# Side-chain swaps in a minibinder against a DUF2384 domain-containing protein

This site on a DUF2384 domain-containing protein from Enterobacterales poses a mixed chemical problem. Acidic side chains lie beside hydrophobic ones, while neighboring loops expose an arginine and polar backbone groups. A partner must cover the nonpolar surface while compensating polar groups for the water they lose.

Target sequence: MRMFTPTQQRDESTLWRVVSFPPEGSIQLLELLKQGLPTDVIENIHQWTGINKADIVQIAGISGRQVSRRKNGPKTLSPEQSESIARLVRVMNAAIALFEDDKEQAIHWLTHPVRALGQTAPASLISTESGAIAVLNLIGRLEHGVFS

Starting minibinder sequence: SASADPIKNPSGIKRFVKSVRREVRVLKAKVANKKAPEDLSEEEKEDIQDGNNSLERALKKALKKKALTKKEVKEIEKLADDLEDILEEILKQ

Here is the predicted structure of the unmutated complex.
């Protein structure tokens, strides 16, 4: 099994910019995730991807009860929720980069069963760190071969 | 190919490279959608790896140029076609 990082992920990718993340590995990103992402990030992902907000929350593995639905609720996600959204963004960015910025092809691939992942849609694996790693490893293999 | 025209500027080269990569990667994804690692022989895996490495070396070289001749375009197209032929044969199994 290849190491997690063989995918050449660009911090300037379209989705990364839509959510306004600092560069991967930067102290600024760590501070942002610790403070909590603004709840608007989910709406931004929805607008850019076309995926409805409930599905984004489910794909990220965030409990629906943890995301405030009240007008007077928190304006930021918890650090844990923020890390889950960051994981989703990383995997989606990698898939978009794999298909050379063809987001429709990337979203289609993410949402349909893949035999190399045990006939599981990649999106269904993003809810955990180990599942996201499996998807990122497959993306890296597809960039360099198929199963290398 | 009768359509293998030279590419006269860097932005045209970038579009060409992007188009080639996407076409190949869609086909590689189709293989992964239908095949598990154990479904491919070691020779098949090596052929894909070698084809991808040859194509990517040529594409990276092209991205550093200001123009591509008709011959250079045809060379890249042949590398992509060779890799796609391997992938398509695997998909027929």
């Amino acid at each position: 099994m290849r190491m997690f990082t063989p995918t050449q992920q660009r911090d300037e990718s379209t989705l990364w910019r839509v959510v306004s993340f600092p560069p991967e590995g930067s102290i600024q990103l760590l501070e942002l995730l610790k403070q909590g992402l603004p709840t608007d990030v989910i709406e931004n992902i929805h607008q850019w991807t076309g995926i409805n907000k409930a599905d984004i929350v489910q794909i990220a593995g965030i409990s629906g009860r943890q995301v405030s639905r009240r007008k007077n609720g928190p304006k930021t996600l918890s650090p844990e929720q923020s890390e889950s959204i960051a994981r989703l963004v990383r995997v989606m960015n990698a898939a978009i980069a794999l298909f050379e910025d063809d987001k429709e092809q990337a979203i289609h691939w993410l949402t349909h069963p893949v035999r190399a992942l045990g006939q599981t849609a990649p999106a269904s694996l993003i809810s955990t760190e180990s599942g996201a790693i499996a998807v990122l490893n497959l993306i890296g293999r597809l960039e360099h071969g198929v199963f290398s | 190919s009768a359509s293998a025209d030279p590419i006269k500027n860097p932005s045209g080269i970038k579009r060409f490279v992007k188009s080639v990569r996407r076409e190949v990667r869609v086909l590689k994804a189709k293989v992964a959608n239908k095949k598990a690692p154990e479904d491919l022989s070691e020779e098949e895996k090596e052929d894909i790896q070698d084809g991808n490495n040859s194509l990517e070396r040529a594409l990276k070289k092209a991205l550093k140029k200001k123009a591509l001749t008709k011959k250079e375009v045809k060379e890249i197209e042949k590398l992509a076609d060779d890799l796609e032929d391997i992938l398509e044969e695997i998909l027929k199994q």

All structures and effects on binding described here come from computational prediction, not laboratory measurement. Each candidate is built on and compared with the incumbent, the best design so far. The binder has 93 residues, so every residue numbered above 93 is the target's; all others named here are the binder's.

## 1. Lys35Gly

Binder loop residue Lys35 only grazes target Arg115, Ala116 and Phe147. Introduced into the starting design, Lys35Gly produces a large loss in predicted binding. No reliable complex emerges. Such marginal contacts hardly explain the loss, but glycine may make the loop too flexible.

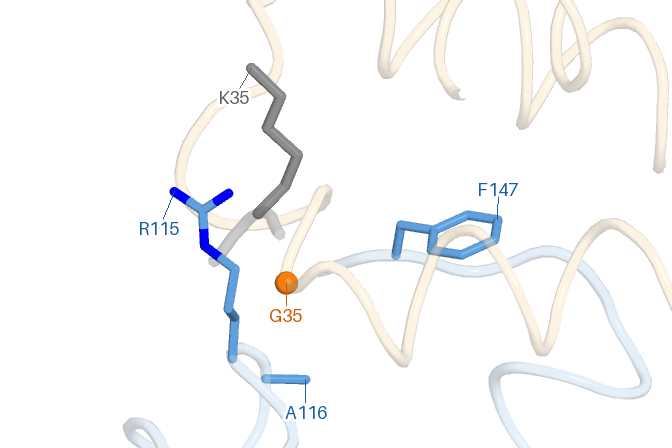
Lys35Gly near target Arg115, Ala116 and Phe147, with the old side chain gray, the new one orange and target residues blue. Dashes in these pictures mark polar contacts in a single prediction; a bond that most other predictions lack is treated as absent in the text.

## 2. Val26Ile

Val26, in the binder's first helix, rests against target Phe99 and Gln105. With Val26Ile, the binder is predicted to outperform the incumbent and replaces it. Isoleucine keeps both partners, and its extra carbon probably fills the space better. Binder Lys18 and Lys28 also gain hydrogen bonds to the backbone of Glu100 and Gly145, respectively.

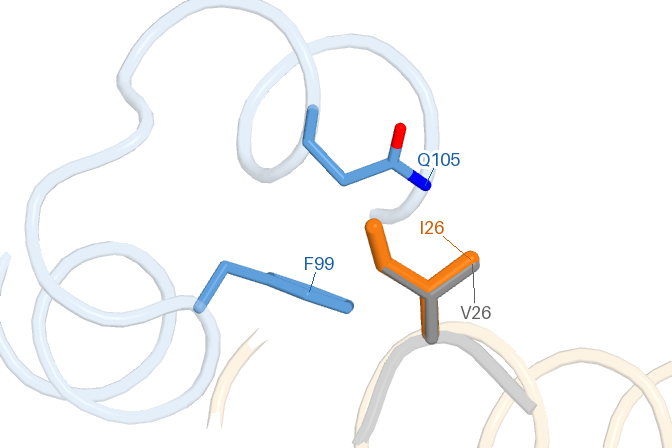
Val26Ile beside target Phe99 and Gln105.

## 3. Asp39Glu

Loop residue Asp39 forms a salt bridge with target Arg115. If Asp39Glu is introduced, the predicted verdict for binding is essentially no change, and the incumbent stays. Glutamate keeps the bridge and lies against the arginine, while binder Lys18 and Ala36 lose some packing. Charge may matter more than reach here.

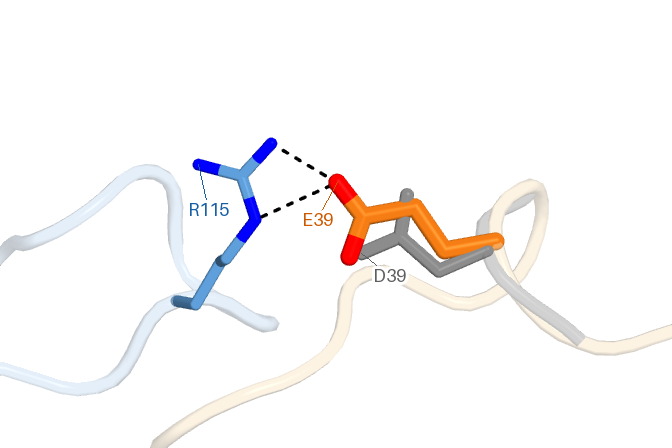
Asp39Glu beside target Arg115.

## 4. Asn52His

Asn52, in the second helix, hydrogen-bonds to the backbone of target His144 and contacts His144 and Gly145. On examination, Asn52His scarcely moves predicted binding and is not adopted. Histidine preserves the hydrogen bond, which may explain the tolerance, although its Gly145 contact and the bond from Lys28 to Gly145 are missing.

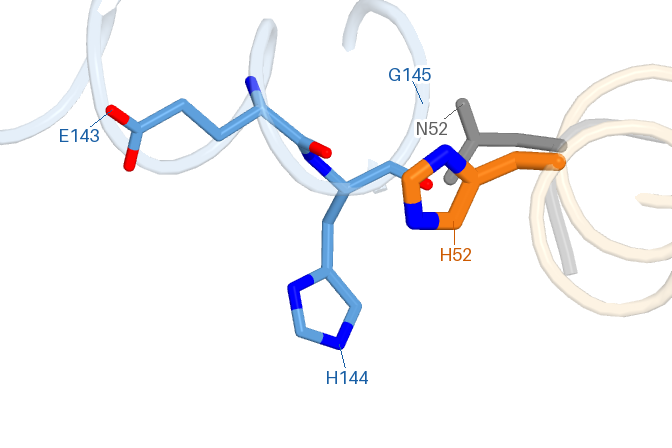
Asn52His with target Glu143, His144 and Gly145.

## 5. Pro37His

Loop residue Pro37 sits against target Phe147. Relative to the incumbent, Pro37His seems to strongly disfavor complex formation in the model. Histidine contacts Ser148 instead, binder Val31 meets Phe147, and the hydrogen bonds gained in candidate 2 disappear. Proline's rigid ring may help set the loop's shape.

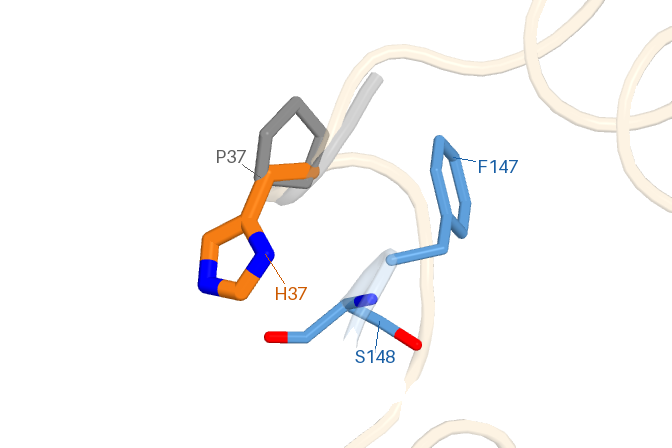
Pro37His with target Phe147 and Ser148.

## 6. Lys18Glu/Arg21Leu/Arg25Ala/Ile26Leu

Along the first helix, Lys18 pairs with target Glu100 and Asp101, and Arg21 touches Glu100. Arg25 engages Glu100 and the Leu98 backbone, while Ile26 contacts Phe99 and Gln105. Together the swaps greatly weaken the predicted association, leaving no dependable binding geometry. Stripping positive charge from a face that meets carboxylates is a plausible cause, though no swap is isolated.

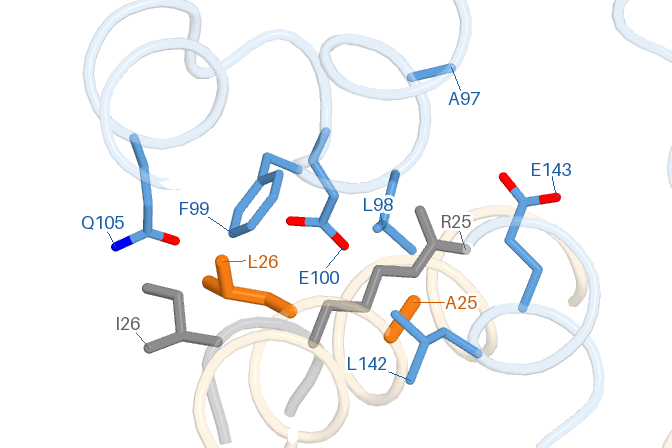
Arg25Ala/Ile26Leu near target Leu98, Phe99, Glu100 and Gln105.

## 7. Ile26Gln/Lys28Leu/Ala32Phe/Asn52Ile

Ile26 touches target Phe99 and Gln105. The others hydrogen-bond to target backbone: Lys28 at Leu142 and Gly145, Ala32 at Arg115 and Ala116, and Asn52 at His144. Introduced into the incumbent, these swaps produce a large loss in computed binding.

Gln26 leaves Phe99 and bonds to Asp102, while Leu28 and Ile52 cannot form side-chain hydrogen bonds. Phe32 retains the backbone pairing and adds contacts with Ala116, Leu142 and Phe147, apparently too little to compensate.

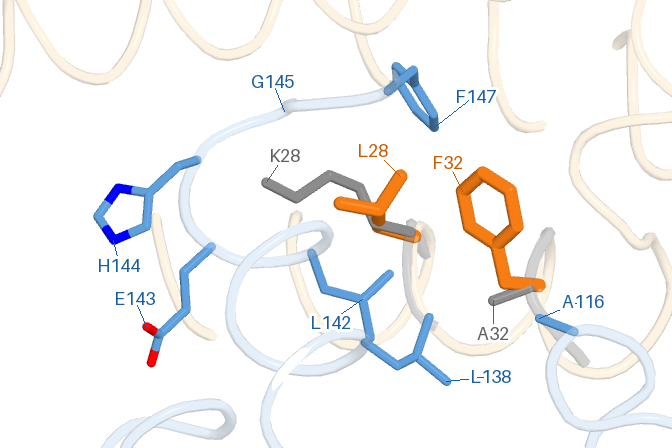
Lys28Leu/Ala32Phe near target Ala116, Leu142, Gly145 and Phe147.

## 8. Arg25Pro

Arg25 bonds to the backbone of target Leu98, pairs with Glu100 and touches Glu143. With Arg25Pro, the binder is predicted to underperform the incumbent by a wide margin. It cannot be placed with confidence. Proline removes the charged group and probably also distorts the first helix.

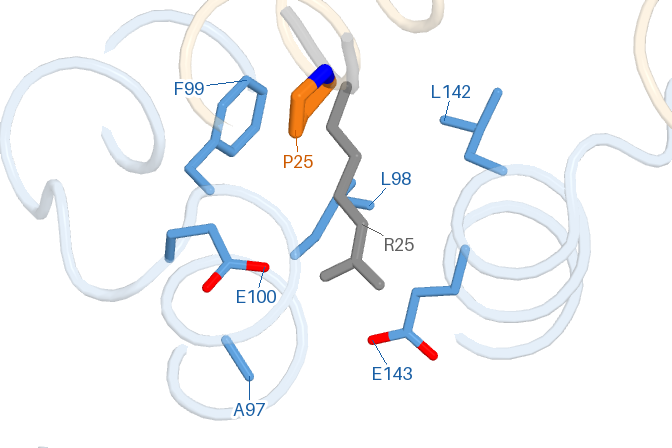
Arg25Pro near target Leu98, Glu100 and Glu143.

## 9. Ala4Gly/Lys35Phe/Asp39Glu/Asn52His

Ala4, near the binder's N-terminus, has no lasting target contact. Lys35 skims target Arg115, Ala116 and Phe147, Asp39 pairs with Arg115, and Asn52 bonds to the His144 backbone. If all four swaps are introduced, the predicted verdict is improvement, and this candidate becomes the incumbent.

The swapped positions contact much the same residues as before. Elsewhere, Lys28 and Val31 gain packing against Phe147, and Pro37 against Ala116, while Lys28 loses its Gly145 bond and Val146 contact and Arg25 leaves Glu143. A closer fit around Phe147 may be responsible. No single swap earns the credit, and two were neutral alone.

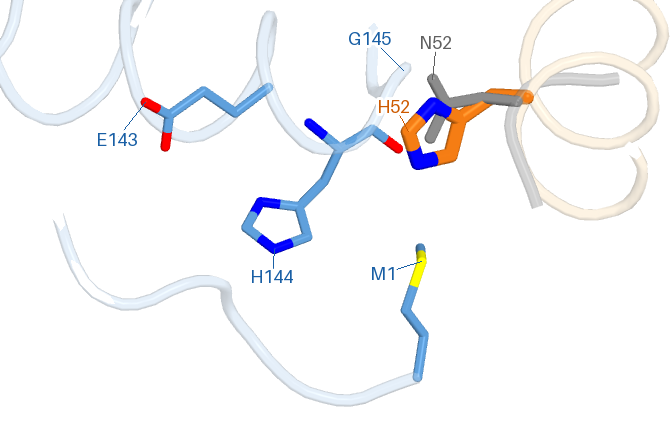
Asn52His, one of the four swaps, with target Glu143, His144 and Gly145.

## 10. Lys18His/Arg22His/Ala29Phe/Ala36Trp

Lys18 and Arg22 form salt bridges with target Asp101 and Asp102, respectively. Ala29 meets Phe99, and loop residue Ala36 brushes Arg115 and Ala116. This combination severely impairs predicted binding, and no trustworthy arrangement results. Mostly neutral histidines probably replace the cations poorly, and a ring at position 29 may crowd Phe99.

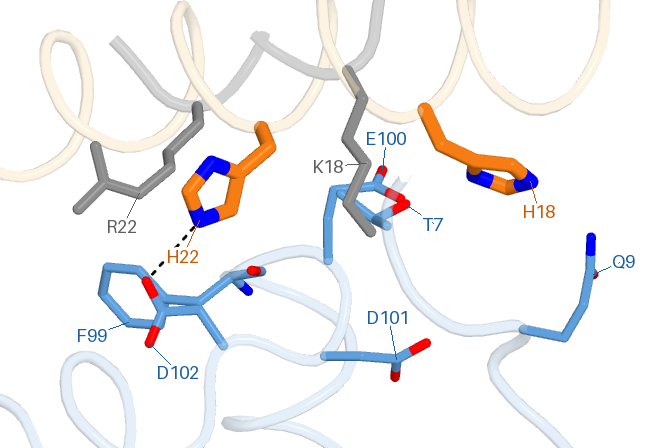
Lys18His/Arg22His near target Glu100, Asp101 and Asp102.

## 11. Lys18Arg

Lys18 lies against target Glu100 and pairs with Asp101. Lys18Arg seems to leave modelled complex formation about the same, so the incumbent stands. Arginine bridges both carboxylates and bonds to the Glu100 backbone. These added contacts bring no clear benefit, suggesting that either cation suffices.

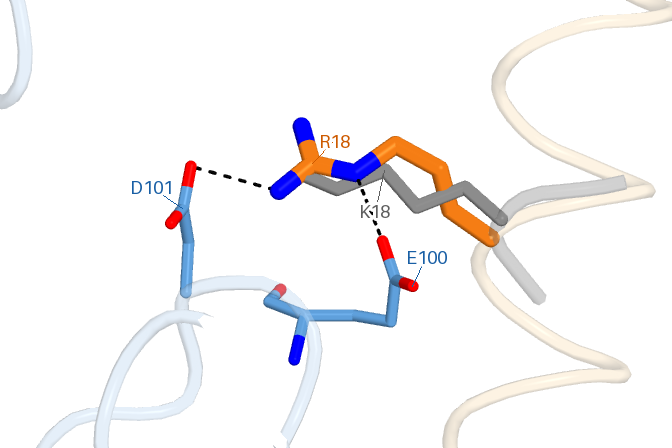
Lys18Arg with target Glu100 and Asp101.

## 12. Arg22Tyr/Ala29Ile/Asn33Leu/Glu39Leu

Arg22 and Glu39 pair with target Asp102 and Arg115, respectively. Ala29 touches Phe99, and Asn33 hydrogen-bonds to Trp109 and the Arg115 backbone. Relative to the incumbent, the swaps sharply weaken the computed association. The binder's placement becomes uncertain. Losing salt bridges and the Trp109 bond could explain this, but the effects cannot be separated.

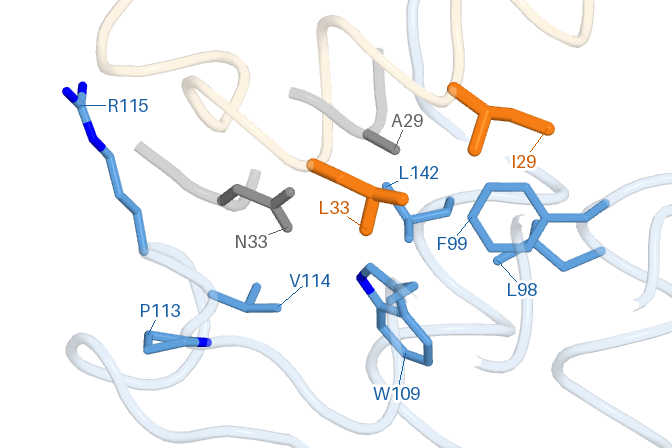
Ala29Ile/Asn33Leu near target Phe99, Trp109 and Arg115.

## 13. Lys18Glu

Lys18 presents a positive charge to target Glu100 and Asp101. Introduced alone, Lys18Glu produces a large loss in expected binding. Glutamate sits close to the like-charged Glu100, and binder Arg22 trades its Asp102 salt bridge for bonds to the Phe99 and Glu100 backbone. Since arginine is tolerated at position 18, charge reversal is the likely cause.

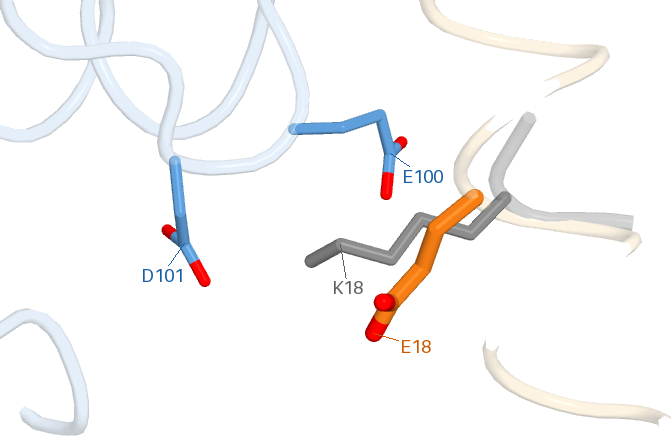
Lys18Glu with target Glu100 and Asp101.

## 14. Arg25Tyr

Arg25 now bonds to the backbone of target Ala97 and Leu98 while pairing with Glu100. With Arg25Tyr, predicted binding falls far below the incumbent's. Tyrosine leans on Leu98 and Glu143 but makes none of those polar interactions, though binder His52 gains a bond to the Glu143 backbone. Alongside the proline result, this suggests that the position needs arginine's charge and hydrogen-bond donors.

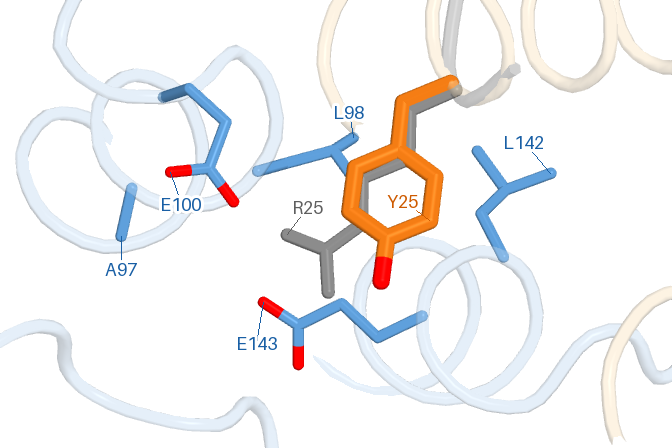
Arg25Tyr near target Ala97, Leu98, Glu100 and Glu143.

## 15. Arg22Thr

Arg22 contacts target Glu100 and forms a salt bridge with Asp102. If Arg22Thr is introduced, the computed verdict is severe impairment. No credible complex is available to inspect. Short, uncharged threonine presumably cannot replace the bridge, and it also suits a helix less well.

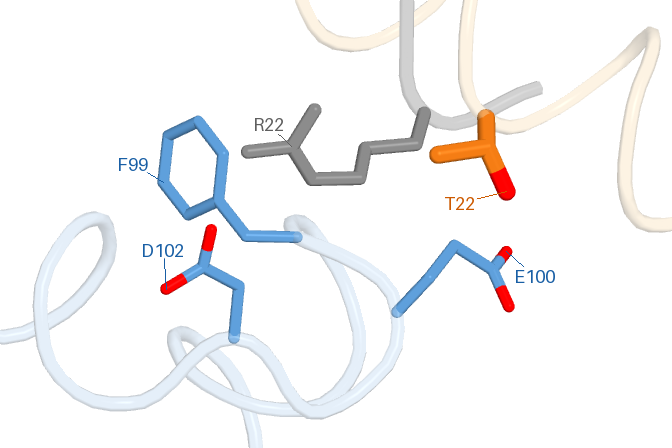
Arg22Thr near target Phe99, Glu100 and Asp102.

## 16. Val31Phe

Val31, late in the first helix, touches target Phe147. On examination, Val31Phe greatly impairs modelled binding. The ring contacts both Val146 and Phe147, but Lys28 shifts from Phe147 toward Gly145 and Val146, and Pro37 loses Ala116 and Ser148. The added bulk may push the neighboring binder loop off the target.

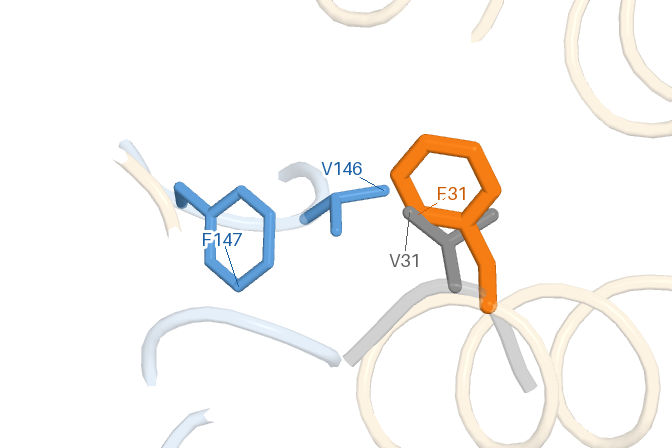
Val31Phe with target Val146 and Phe147.

## 17. Arg21Lys/Ala32Leu/Asn33Pro/Lys34Gln

Arg21 touches target Glu100, and Lys34 just reaches Arg115. Ala32 and Asn33 pair backbone to backbone with the Arg115–Ala116 segment, and Asn33 also bonds to Trp109. Relative to the incumbent, these swaps seem to strongly disfavor the predicted complex, whose geometry is left unresolved. Proline may disrupt the backbone pairing, although the other swaps could contribute.

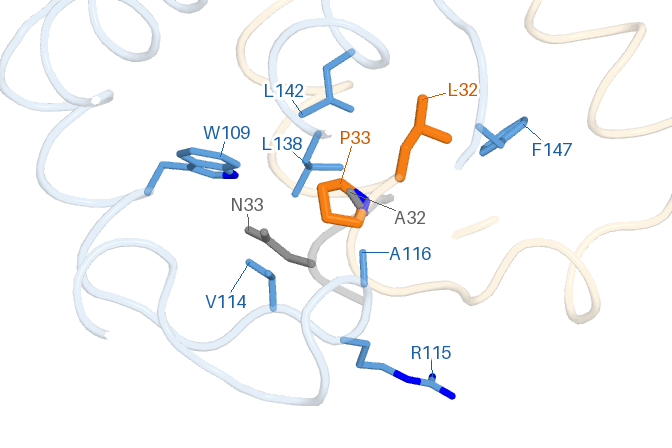
Ala32Leu/Asn33Pro near target Trp109, Arg115 and Ala116.

## What the predictions favor

The best design is candidate 9, which carries Ala4Gly/Val26Ile/Lys35Phe/Asp39Glu/Asn52His. Its predicted binding is far better than that of the starting design, and its interface is modelled with confidence.

Final sequence: SASGDPIKNPSGIKRFVKSVRREVRILKAKVANKFAPEELSEEEKEDIQDGHNSLERALKKALKKKALTKKEVKEIEKLADDLEDILEEILKQ

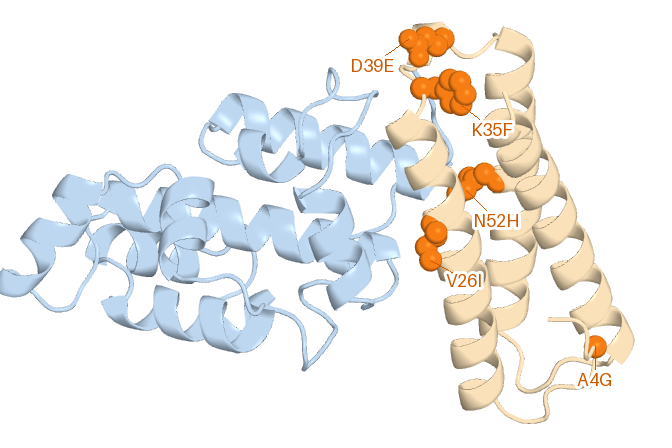
The final complex, with the target pale blue, the binder pale orange and side chains that differ from the start as orange spheres.

The predictions favor a positively charged helical face against target Glu100, Asp101 and Asp102: lysine or arginine at binder position 18, and arginine at 22 and 25. Beside it, they favor modest hydrophobic side chains, with Ile26 against Phe99 and Val31 against Phe147, and proline at loop position 37. Either acidic residue at 39 serves Arg115, and either asparagine or histidine at 52 serves the His144 backbone.

The small Ala29 and the hydrogen bonds of Lys28, Ala32 and Asn33 also appear worth preserving, though that evidence comes only from combined swaps. The predictions argue against removing or reversing the positive charges at 18, 22 and 25, placing proline in the contact helix, putting glycine at 35, or forcing an aromatic ring into position 31.